The target was the bacterial surface antigen (D15) domain-containing protein from Chitinophagaceae, possibly just one domain of it.

Target sequence: MMQPDGIAQSKTGIENYNMLSAGEAYVWMPVVHHKGRKGFYTEMRYNYEAAKTASVYAGKSFSRDAALSYDITPMAGLVLGEYTGGSAAVNMELEYKKVFFSSQTQYTLNKNDRAENFFFNWSELGYQPLKWFYAGASTQLTKLYRGKPVAEYGLMLGLVFSKITIPVYVFDPLGKNKNYIIGINAEW

Starting minibinder sequence: GETYKEKIFRRYGNFNKGTDFRLELQINLSYSSAEVSENPKTREEAAELYPELLKIKEEIERSR

Predicted starting complex, target first:
């Protein structure tokens, strides 16, 4: 059986997000993930669900490399730290020509207090006109169990150098207090 | 121990000068906790904090 590059091969990725907002402490949010050749997927996060909180997810990647490429990964996880509980999540990647859509979604349950249960989504839609550059829009949406949904809208760009990507986000760009996210991400 | 107010500021930041997004999350968490928290002390403290956060939001909106 022939195995061309990018098909039925394992991938490992490291994402290093740095969150910077006026009047707020700096937050480092690393994410490490691995996809095996048969699609078994694992992901570890820190400071993602809450401050000083780690999480680990396992699931299965379902992907197709066609005119419309997709990679959809349902997964379940444990959340450990100052927020403790469990989570169900889905990662989604779509690509058509130079346009891509990426989304991370979870519903997370607090073992100590259901008032802290939440839905979270981080999505982005981008256009990559050059191999080294993309730009687009992003949103983060949070809904607490008994609260109204809250969305933050942003612009993004990214620089791509071989296996390294440097994404830059600015959320609430027309507001007084912007939230910046700068990443250094690698995948191989 | 840690008060409810201290806890949500630790989790969602101190919004004295924070983003509107983070303040909205604190408002929603205090509302959720006041309504459904399983800890009676948490329900009481959240019910006290919720109107304080709404007042802060109104002050911020008034200053725009």
């Amino acid at each position: 059986m022939m195995q061309p590059d990018g098909i039925a091969q394992s991938k490992t990725g490291i994402e290093n997000y740095n969150m910077l907002s006026a009047g707020e402490a700096y937050v480092w949010m690393p994410v490490v993930h691995h996809k095996g050749r048969k699609g078994f997927y694992t992901e570890m996060r820190y400071n993602y669900e809450a401050a000083k909180t780690a999480s680990v997810y396992a699931g299965k990647s379902f992907s197709r490399d066609a005119a419309l490429s997709y990679d959809i990964t349902p997964m379940a996880g444990l959340v450990l730290g100052e927020y403790t509980g469990g989570s169900a999540a889905v990662n989604m990647e779509l690509e058509y020509k130079k346009v891509f859509f990426s989304s991370q979604t979870q519903y997370t349950l607090n073992k100590n207090d259901r008032a802290e249960n939440f839905f979270f989504n981080w999505s982005e839609l981008g256009y990559q006109p050059l191999k080294w550059f993309y730009a687009g829009a992003s949103t983060q949406l949070t809904k607490l169990y008994r609260g109204k949904p809250v969305a933050e809208y942003g612009l993004m760009l990214g620089l791509v150098f071989s296996k390294i990507t440097i994404p830059v986000y600015v959320f609430d760009p027309l507001g007084k207090n912007k939230n910046y996210i700068i990443g250094i991400n690698a995948e191989w | 121990g840690e008060t409810y107010k201290e806890k949500i500021f630790r989790r969602y930041g101190n919004f004295n000068k924070g983003t509107d997004f983070r303040l909205e999350l604190q408002i929603n968490l205090s509302y959720s906790s006041a309504e459904v928290s399983e800890n009676p002390k948490t329900r009481e403290e959240a019910a006290e904090l919720y109107p304080e956060l709404l007042k802060i939001k109104e002050e911020i909106e008034r200053s725009r």

All structures and binding changes described here were computed predictions, not measurements.

## Trial 1: positions 21, 32 and 36

The binder received F21->K, S32->D and V36->A, all in its second helix. F21 had rested against target V150, A151 and E152. S32 had hydrogen-bonded to the backbone of target A115 and R146, and V36 had packed against those residues and Y145.

Predicted binding after these substitutions was much weaker, with no reliable docked structure. Aspartate may have been a poor partner for the backbone around S32, and alanine would have filled less space than valine, but neither was tested alone.

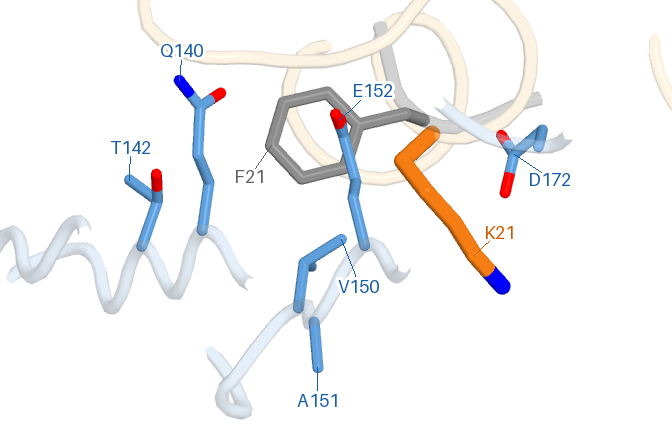
F21->K near target V150, A151 and E152, with the old side chain in gray, the new one in orange and target residues in blue. The close-ups each come from a single predicted structure, whose polar contacts are dashed; the text follows the consensus of the predictions, so the two can differ.

## Trial 2: positions 11, 31 and 64

This trial combined R11->N, Y31->L and R64->E. In the first helix, R11 had formed a salt bridge with target E116, hydrogen-bonded to the E82 backbone and touched Y83. Y31 had lain against target R146, while the terminal R64 had no lasting contact.

The prediction placed the variant far below the current lead, still the starting design, and could not position it with confidence. Short, neutral asparagine could not replace arginine in a salt bridge, and leucine lacked an aromatic face to offer R146. Either loss could have mattered.

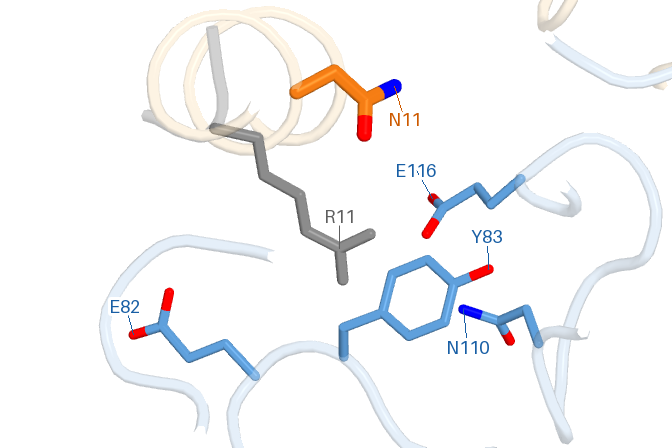
R11->N near target E82, Y83 and E116.

## Trial 3: positions 19, 31 and 63

Next came T19->G, Y31->D and S63->E. T19, at the start of the second helix, had touched target N177, and Y31 had packed against R146. S63, in the third helix, had only grazed target K176.

Introducing these substitutions sharply lowered predicted binding and left the docking uncertain. Although aspartate could in principle pair with R146, it offered little packing surface, and glycine may have loosened the helix. Both variants lacking Y31 had now fared poorly, though always with other changes present.

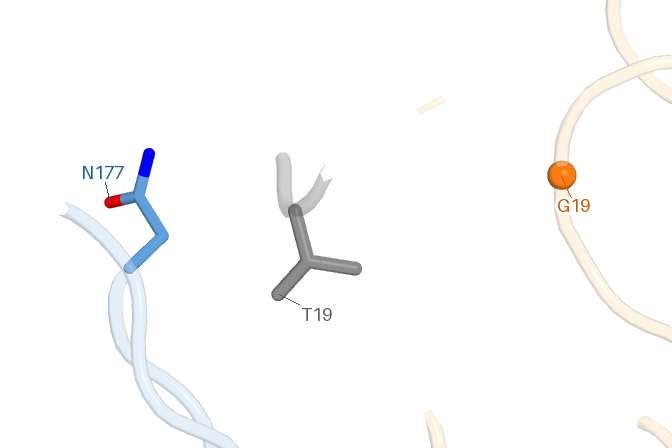
T19->G near target N177, with the variant superimposed on the earlier design's pose.

## Trial 4: positions 10, 21 and 29

The substitutions were R10->M, F21->R and L29->H. Binder R10 had formed a salt bridge with target E82, F21 had covered target V150 to E152, and L29 had packed against target E116 and L144.

Modelled binding was much weaker, and no trustworthy complex emerged. Methionine removed a complementary charge, while histidine put a polar ring where leucine had met a partly hydrophobic surface. The effect of arginine at position 21 could not be separated from these.

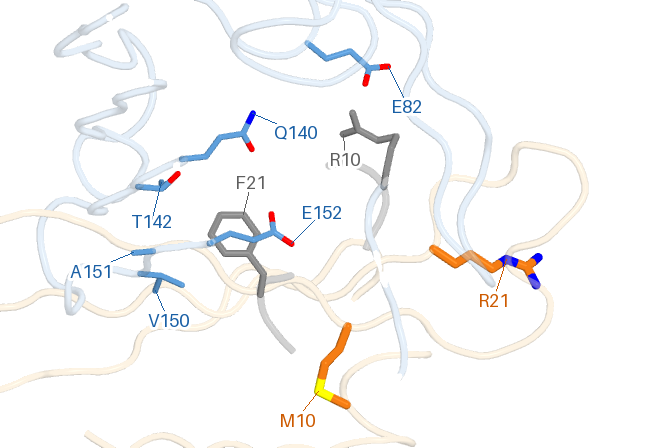
F21->R and R10->M near target V150, E152 and E82, with the variant overlaid on the earlier design's pose.

## Trial 5: positions 14, 32 and 33

This variant carried N14->Y, S32->M and S33->Y. N14, in the loop after the first helix, had brushed target G23 and E24. S32 had bonded to the backbone of target A115 and R146, and S33 had made marginal contact with A115.

The variant ranked far below the current lead in predicted binding, and its placement was unresolved. Methionine had no hydroxyl for hydrogen bonding, and enlarging two neighboring serines may have crowded the approach to A115.

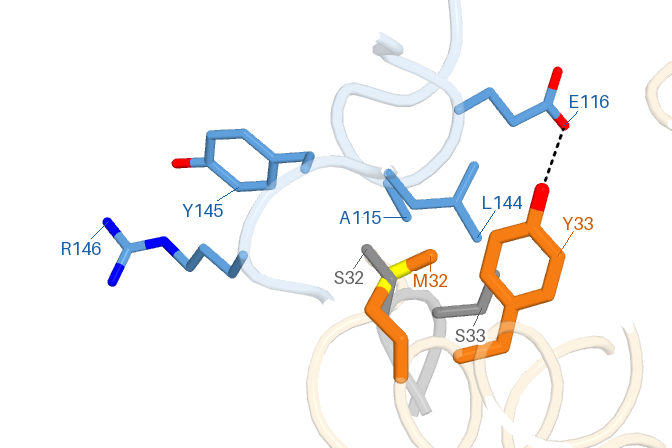
S32->M and S33->Y near target A115, Y145 and R146.

## Trial 6: positions 22, 28 and 38

Here the binder received R22->S, N28->D and E38->K. R22 had touched target E24, and N28 had packed against target G147 while hydrogen-bonding to the K148 backbone. E38, in the loop after the second helix, had formed a salt bridge with target R114.

These substitutions were predicted to lower binding greatly, and gave no dependable binding mode. Lysine at position 38 would have faced a like charge, aspartate lacked asparagine's hydrogen-bond donor, and serine was probably too short to reach target E24. Any of these could have contributed.

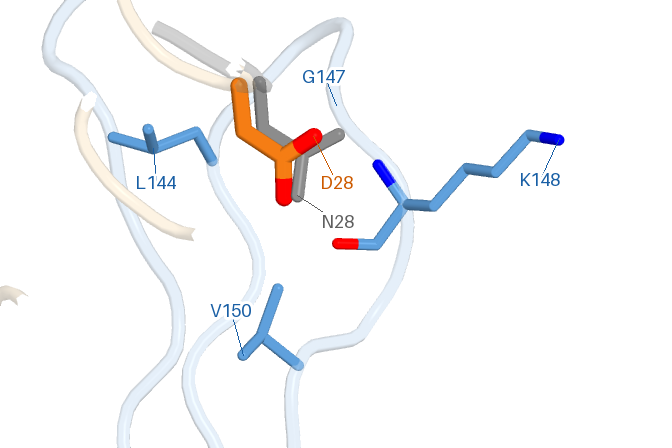
N28->D near target L144, G147, K148 and V150.

## Trial 7: positions 8, 12 and 21

This trial joined I8->V and Y12->R, both in the first helix, with F21->K. I8 had no persistent target contact, Y12 had lightly touched target L144, and F21 had packed against target V150, A151 and E152.

Predicted binding was stronger, and the variant became the current lead. The binder shifted on the target, with neither V8 nor R12 making steady contact. K21 packed against V150 and E152 and hydrogen-bonded to the A151 backbone. In the binder's first loop, N16 now touched target V27, and K17 hydrogen-bonded to target Q140 and packed against E152.

Lysine plausibly suited position 21 because its hydrocarbon stem preserved packing while its charged tip suited the polar, acidic surroundings. The gain could not be assigned to it alone, but its presence here suggested that trial 1 had suffered from the accompanying substitutions.

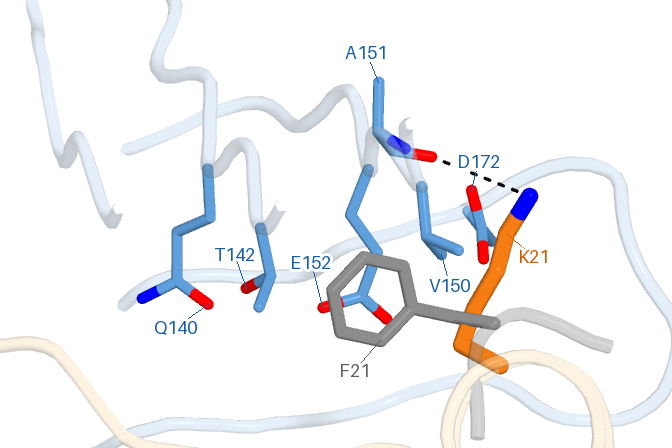
F21->K near target Q140, V150, A151 and E152.

## Trial 8: positions 10, 13 and 29

The new lead received R10->V, G13->D and L29->K. In the shifted pose, R10 had no stable target contact, the loop residue G13 had skimmed target Y48 and E49, and L29 had packed against target E116.

The computed result fell far below the current lead, without a credible docked arrangement. Aspartate at position 13 may have restricted the loop or repelled E49. Lysine at position 29 might have been expected to suit E116, but any such benefit did not rescue the combination.

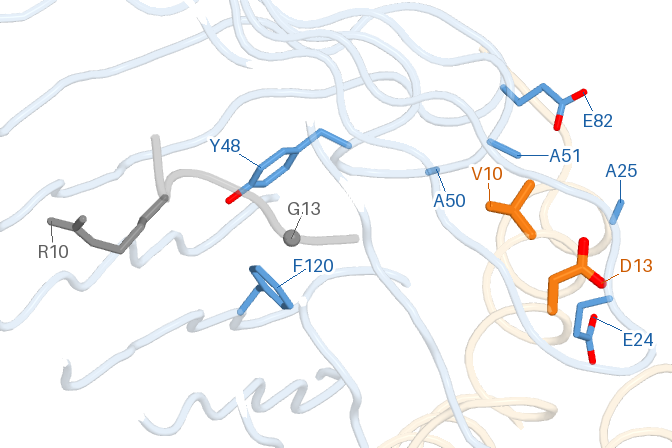
R10->V and G13->D near target Y48, A50 and E82, with the variant superimposed on the earlier design's pose.

## Trial 9: position 12

The single substitution R12->Y restored the starting residue at a position where arginine had made no steady target contact.

Introducing it raised predicted binding, and this variant became the current lead. The pose moved again: Y12 packed against target L144, and the backbone of binder E38 hydrogen-bonded to target D113. The contacts that N16 and K17 had gained in trial 7 were lost.

An aromatic ring probably made a better partner for hydrophobic L144 than charged arginine did. This also suggested that the earlier gain had come from I8->V, F21->K or both, which remained in the design.

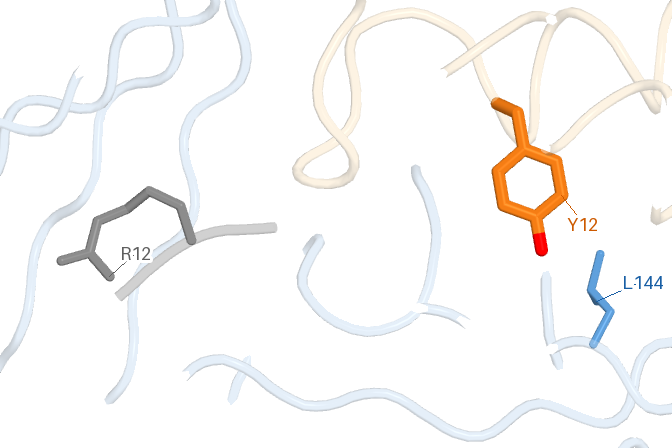
R12->Y beside target L144, with the old binder overlaid on the new pose.

## Trial 10: positions 12, 16 and 32

The next substitutions were Y12->M, N16->G and S32->N. Y12 had packed against target L144, N16 had only just reached target Q140, and S32 had retained its bonds to the backbone of target A115 and R146.

Binding was predicted to be much weaker, with no well-defined complex. Methionine may have covered L144 less effectively than a ring. Asparagine could form hydrogen bonds, but its greater length may have misplaced them in the space serine occupied.

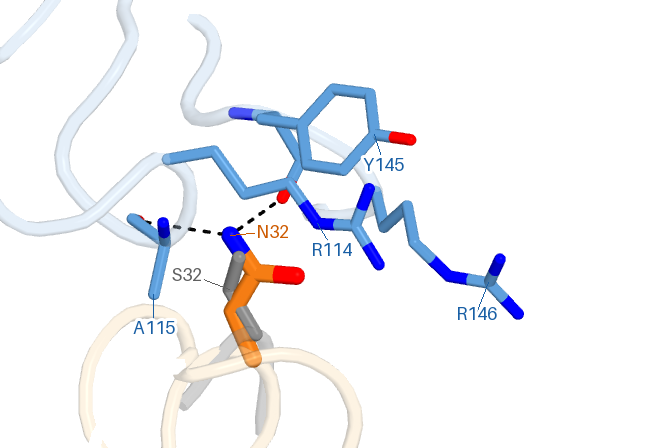
S32->N near target R114, A115, Y145 and R146.

## Trial 11: positions 7, 16 and 19

This trial combined K7->Y, N16->G and T19->E. K7, in the first helix, had formed a salt bridge with target E116. N16 had been in faint contact with target Q140, and T19 with target E24 and N177.

The prediction placed the variant above the current lead, so all three substitutions were carried forward. Y7 both hydrogen-bonded to E116 and packed against it, the G16 backbone hydrogen-bonded to target N179, and E19 packed against N177. Binder K17 regained its contacts with Q140 and E152, and R11 bonded to the backbone of target E49.

Tyrosine may have compensated for the lost salt bridge by pairing a polar bond with a broad surface, while glycine may have let the loop settle closer to the target. Their separate contributions were unknown, but N16->G now seemed unlikely to explain trial 10 by itself.

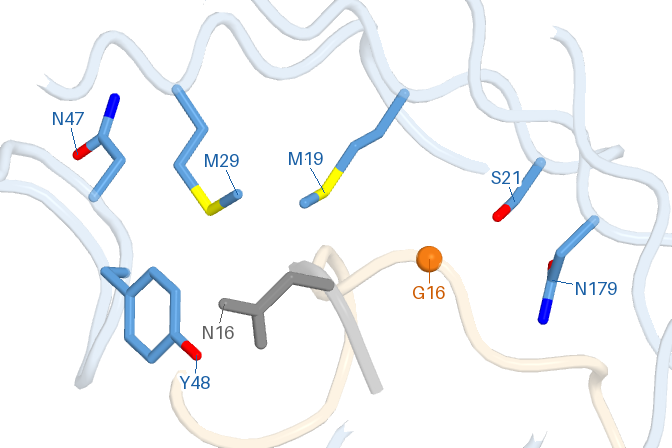
N16->G near target M19, S21 and N179.

## Trial 12: position 7

Y7->I was tested alone, replacing the tyrosine that had packed against and hydrogen-bonded to target E116.

This substitution greatly lowered predicted binding, and the binder could no longer be placed reliably. Lysine and tyrosine had both reached E116 with a hydrogen-bond donor, whereas isoleucine was shorter and wholly nonpolar. The position therefore seemed to need reach and a polar tip.

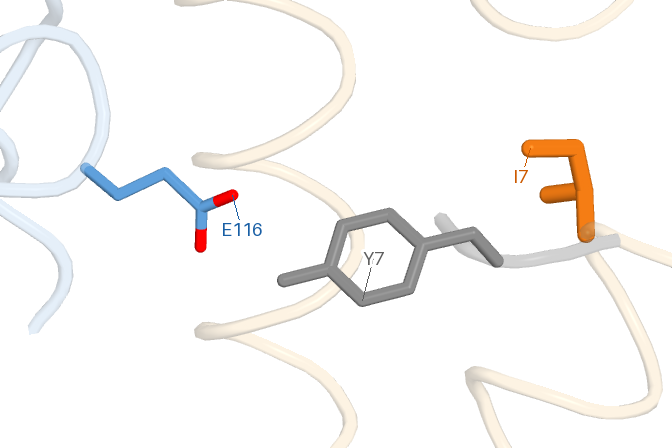
Y7->I beside target E116, with the variant superimposed on the earlier design's pose.

## Trial 13: position 14

N14->K changed a binder loop residue that, in the current lead, had hydrogen-bonded to the backbone of target A25.

Predicted binding was about the same, and N14 was retained. K14 packed against target E24 instead, and binder E19 gained a hydrogen bond to target N177, but the salt bridge from binder R11 to target E116 disappeared. The gains and losses may have roughly cancelled.

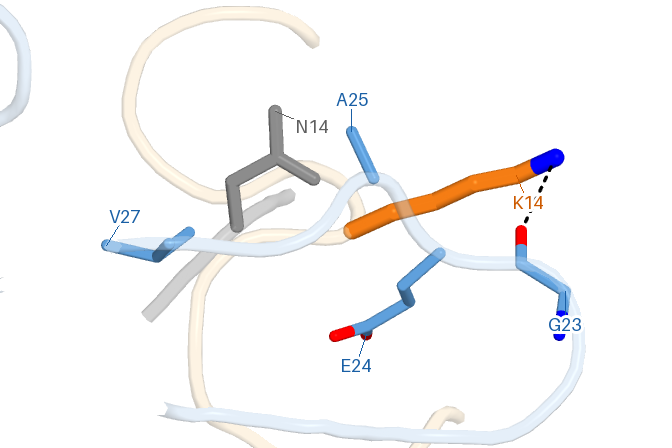
N14->K near target G23, E24, A25 and V27.

## Trial 14: positions 17, 32 and 37

The binder received K17->S, S32->Y and S37->K. K17 had hydrogen-bonded to target Q140 and formed a salt bridge with E152. S32 had bonded to the backbone of target A115 and R146, and the loop residue S37 to target D113.

The variant fell far below the current lead in the prediction, with no convincing bound structure. Serine lacked the reach and charge of K17, while the larger residues at positions 32 and 37 may have disrupted short-range hydrogen bonds at the other end of the helix.

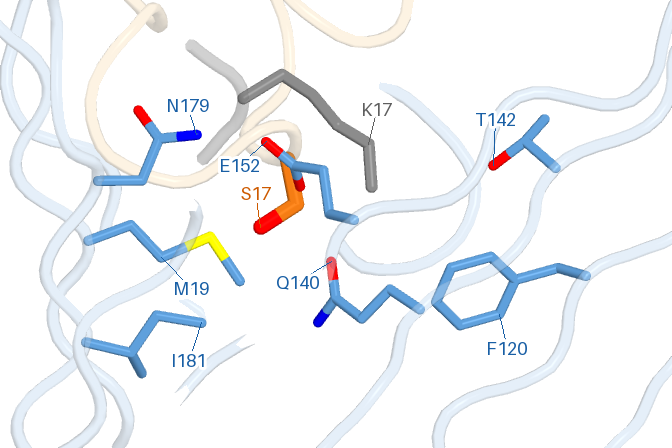
K17->S near target Q140, T142 and E152, with the variant overlaid on the earlier design's pose.

## Trial 15: position 32

S32->Y was then made alone, replacing the serine nestled against target A115 and R146.

It lowered predicted binding, though less severely than the previous combination, and was not kept. Y32 packed against target Y145 and R146 and kept a bond to the R146 backbone, but no longer bonded to A115. Binder L29 and S33 gained contacts with target A115 and D113, respectively. Meanwhile, binder K17 lost its bond to Q140, E19 its packing on N177, and N28 its packing on G147.

The bulky ring probably nudged the helix, disturbing contacts along its length. The larger drop in trial 14 thus appeared to involve K17->S, S37->K or both.

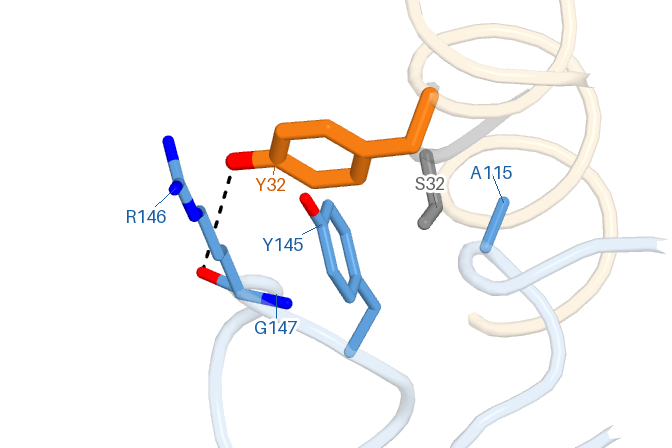
S32->Y near target A115, Y145, R146 and G147.

## What the predictions favored

The best design came from trial 11 and differed from the start by K7->Y, I8->V, N16->G, T19->E and F21->K. Its predicted binding was far stronger than the starting design's, and its interface was modelled with confidence.

Final sequence: GETYKEYVFRRYGNFGKGEDKRLELQINLSYSSAEVSENPKTREEAAELYPELLKIKEEIERSR

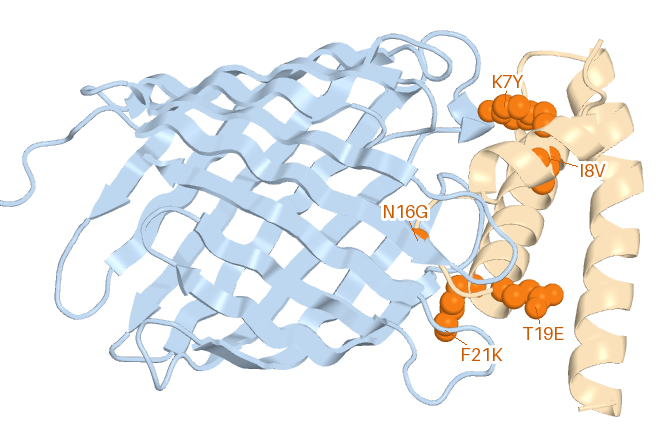
The final complex, with the target in pale blue, the binder in pale orange and side chains that differ from the start as orange spheres.

Single substitutions gave the clearest guidance. The predictions favored a long hydrogen-bond donor at binder position 7 for target E116, tyrosine over arginine at position 12 for target L144, and a small serine at position 32 for the backbone of target A115 and R146. Position 14 accepted either asparagine or lysine.

Other preferences rested on combined substitutions and modelled contacts. Binder R10, R11, K17 and R22 met the acidic target residues E82, E116, E152 and E24, respectively, while binder E38 paired with target R114 and S37 with D113. Glycine at position 16 accompanied a backbone bond to target N179, and lysine at position 21 combined packing with a bond to A151. Along the second helix, L25, L29, Y31 and V36 supplied hydrophobic and aromatic packing, and N28 bonded to the target's K148 backbone.

The predictions argued most directly against a short nonpolar residue at position 7 and bulk at position 32. More tentatively, they favored keeping the ring at position 31 and not removing or reversing the charges that complemented the target.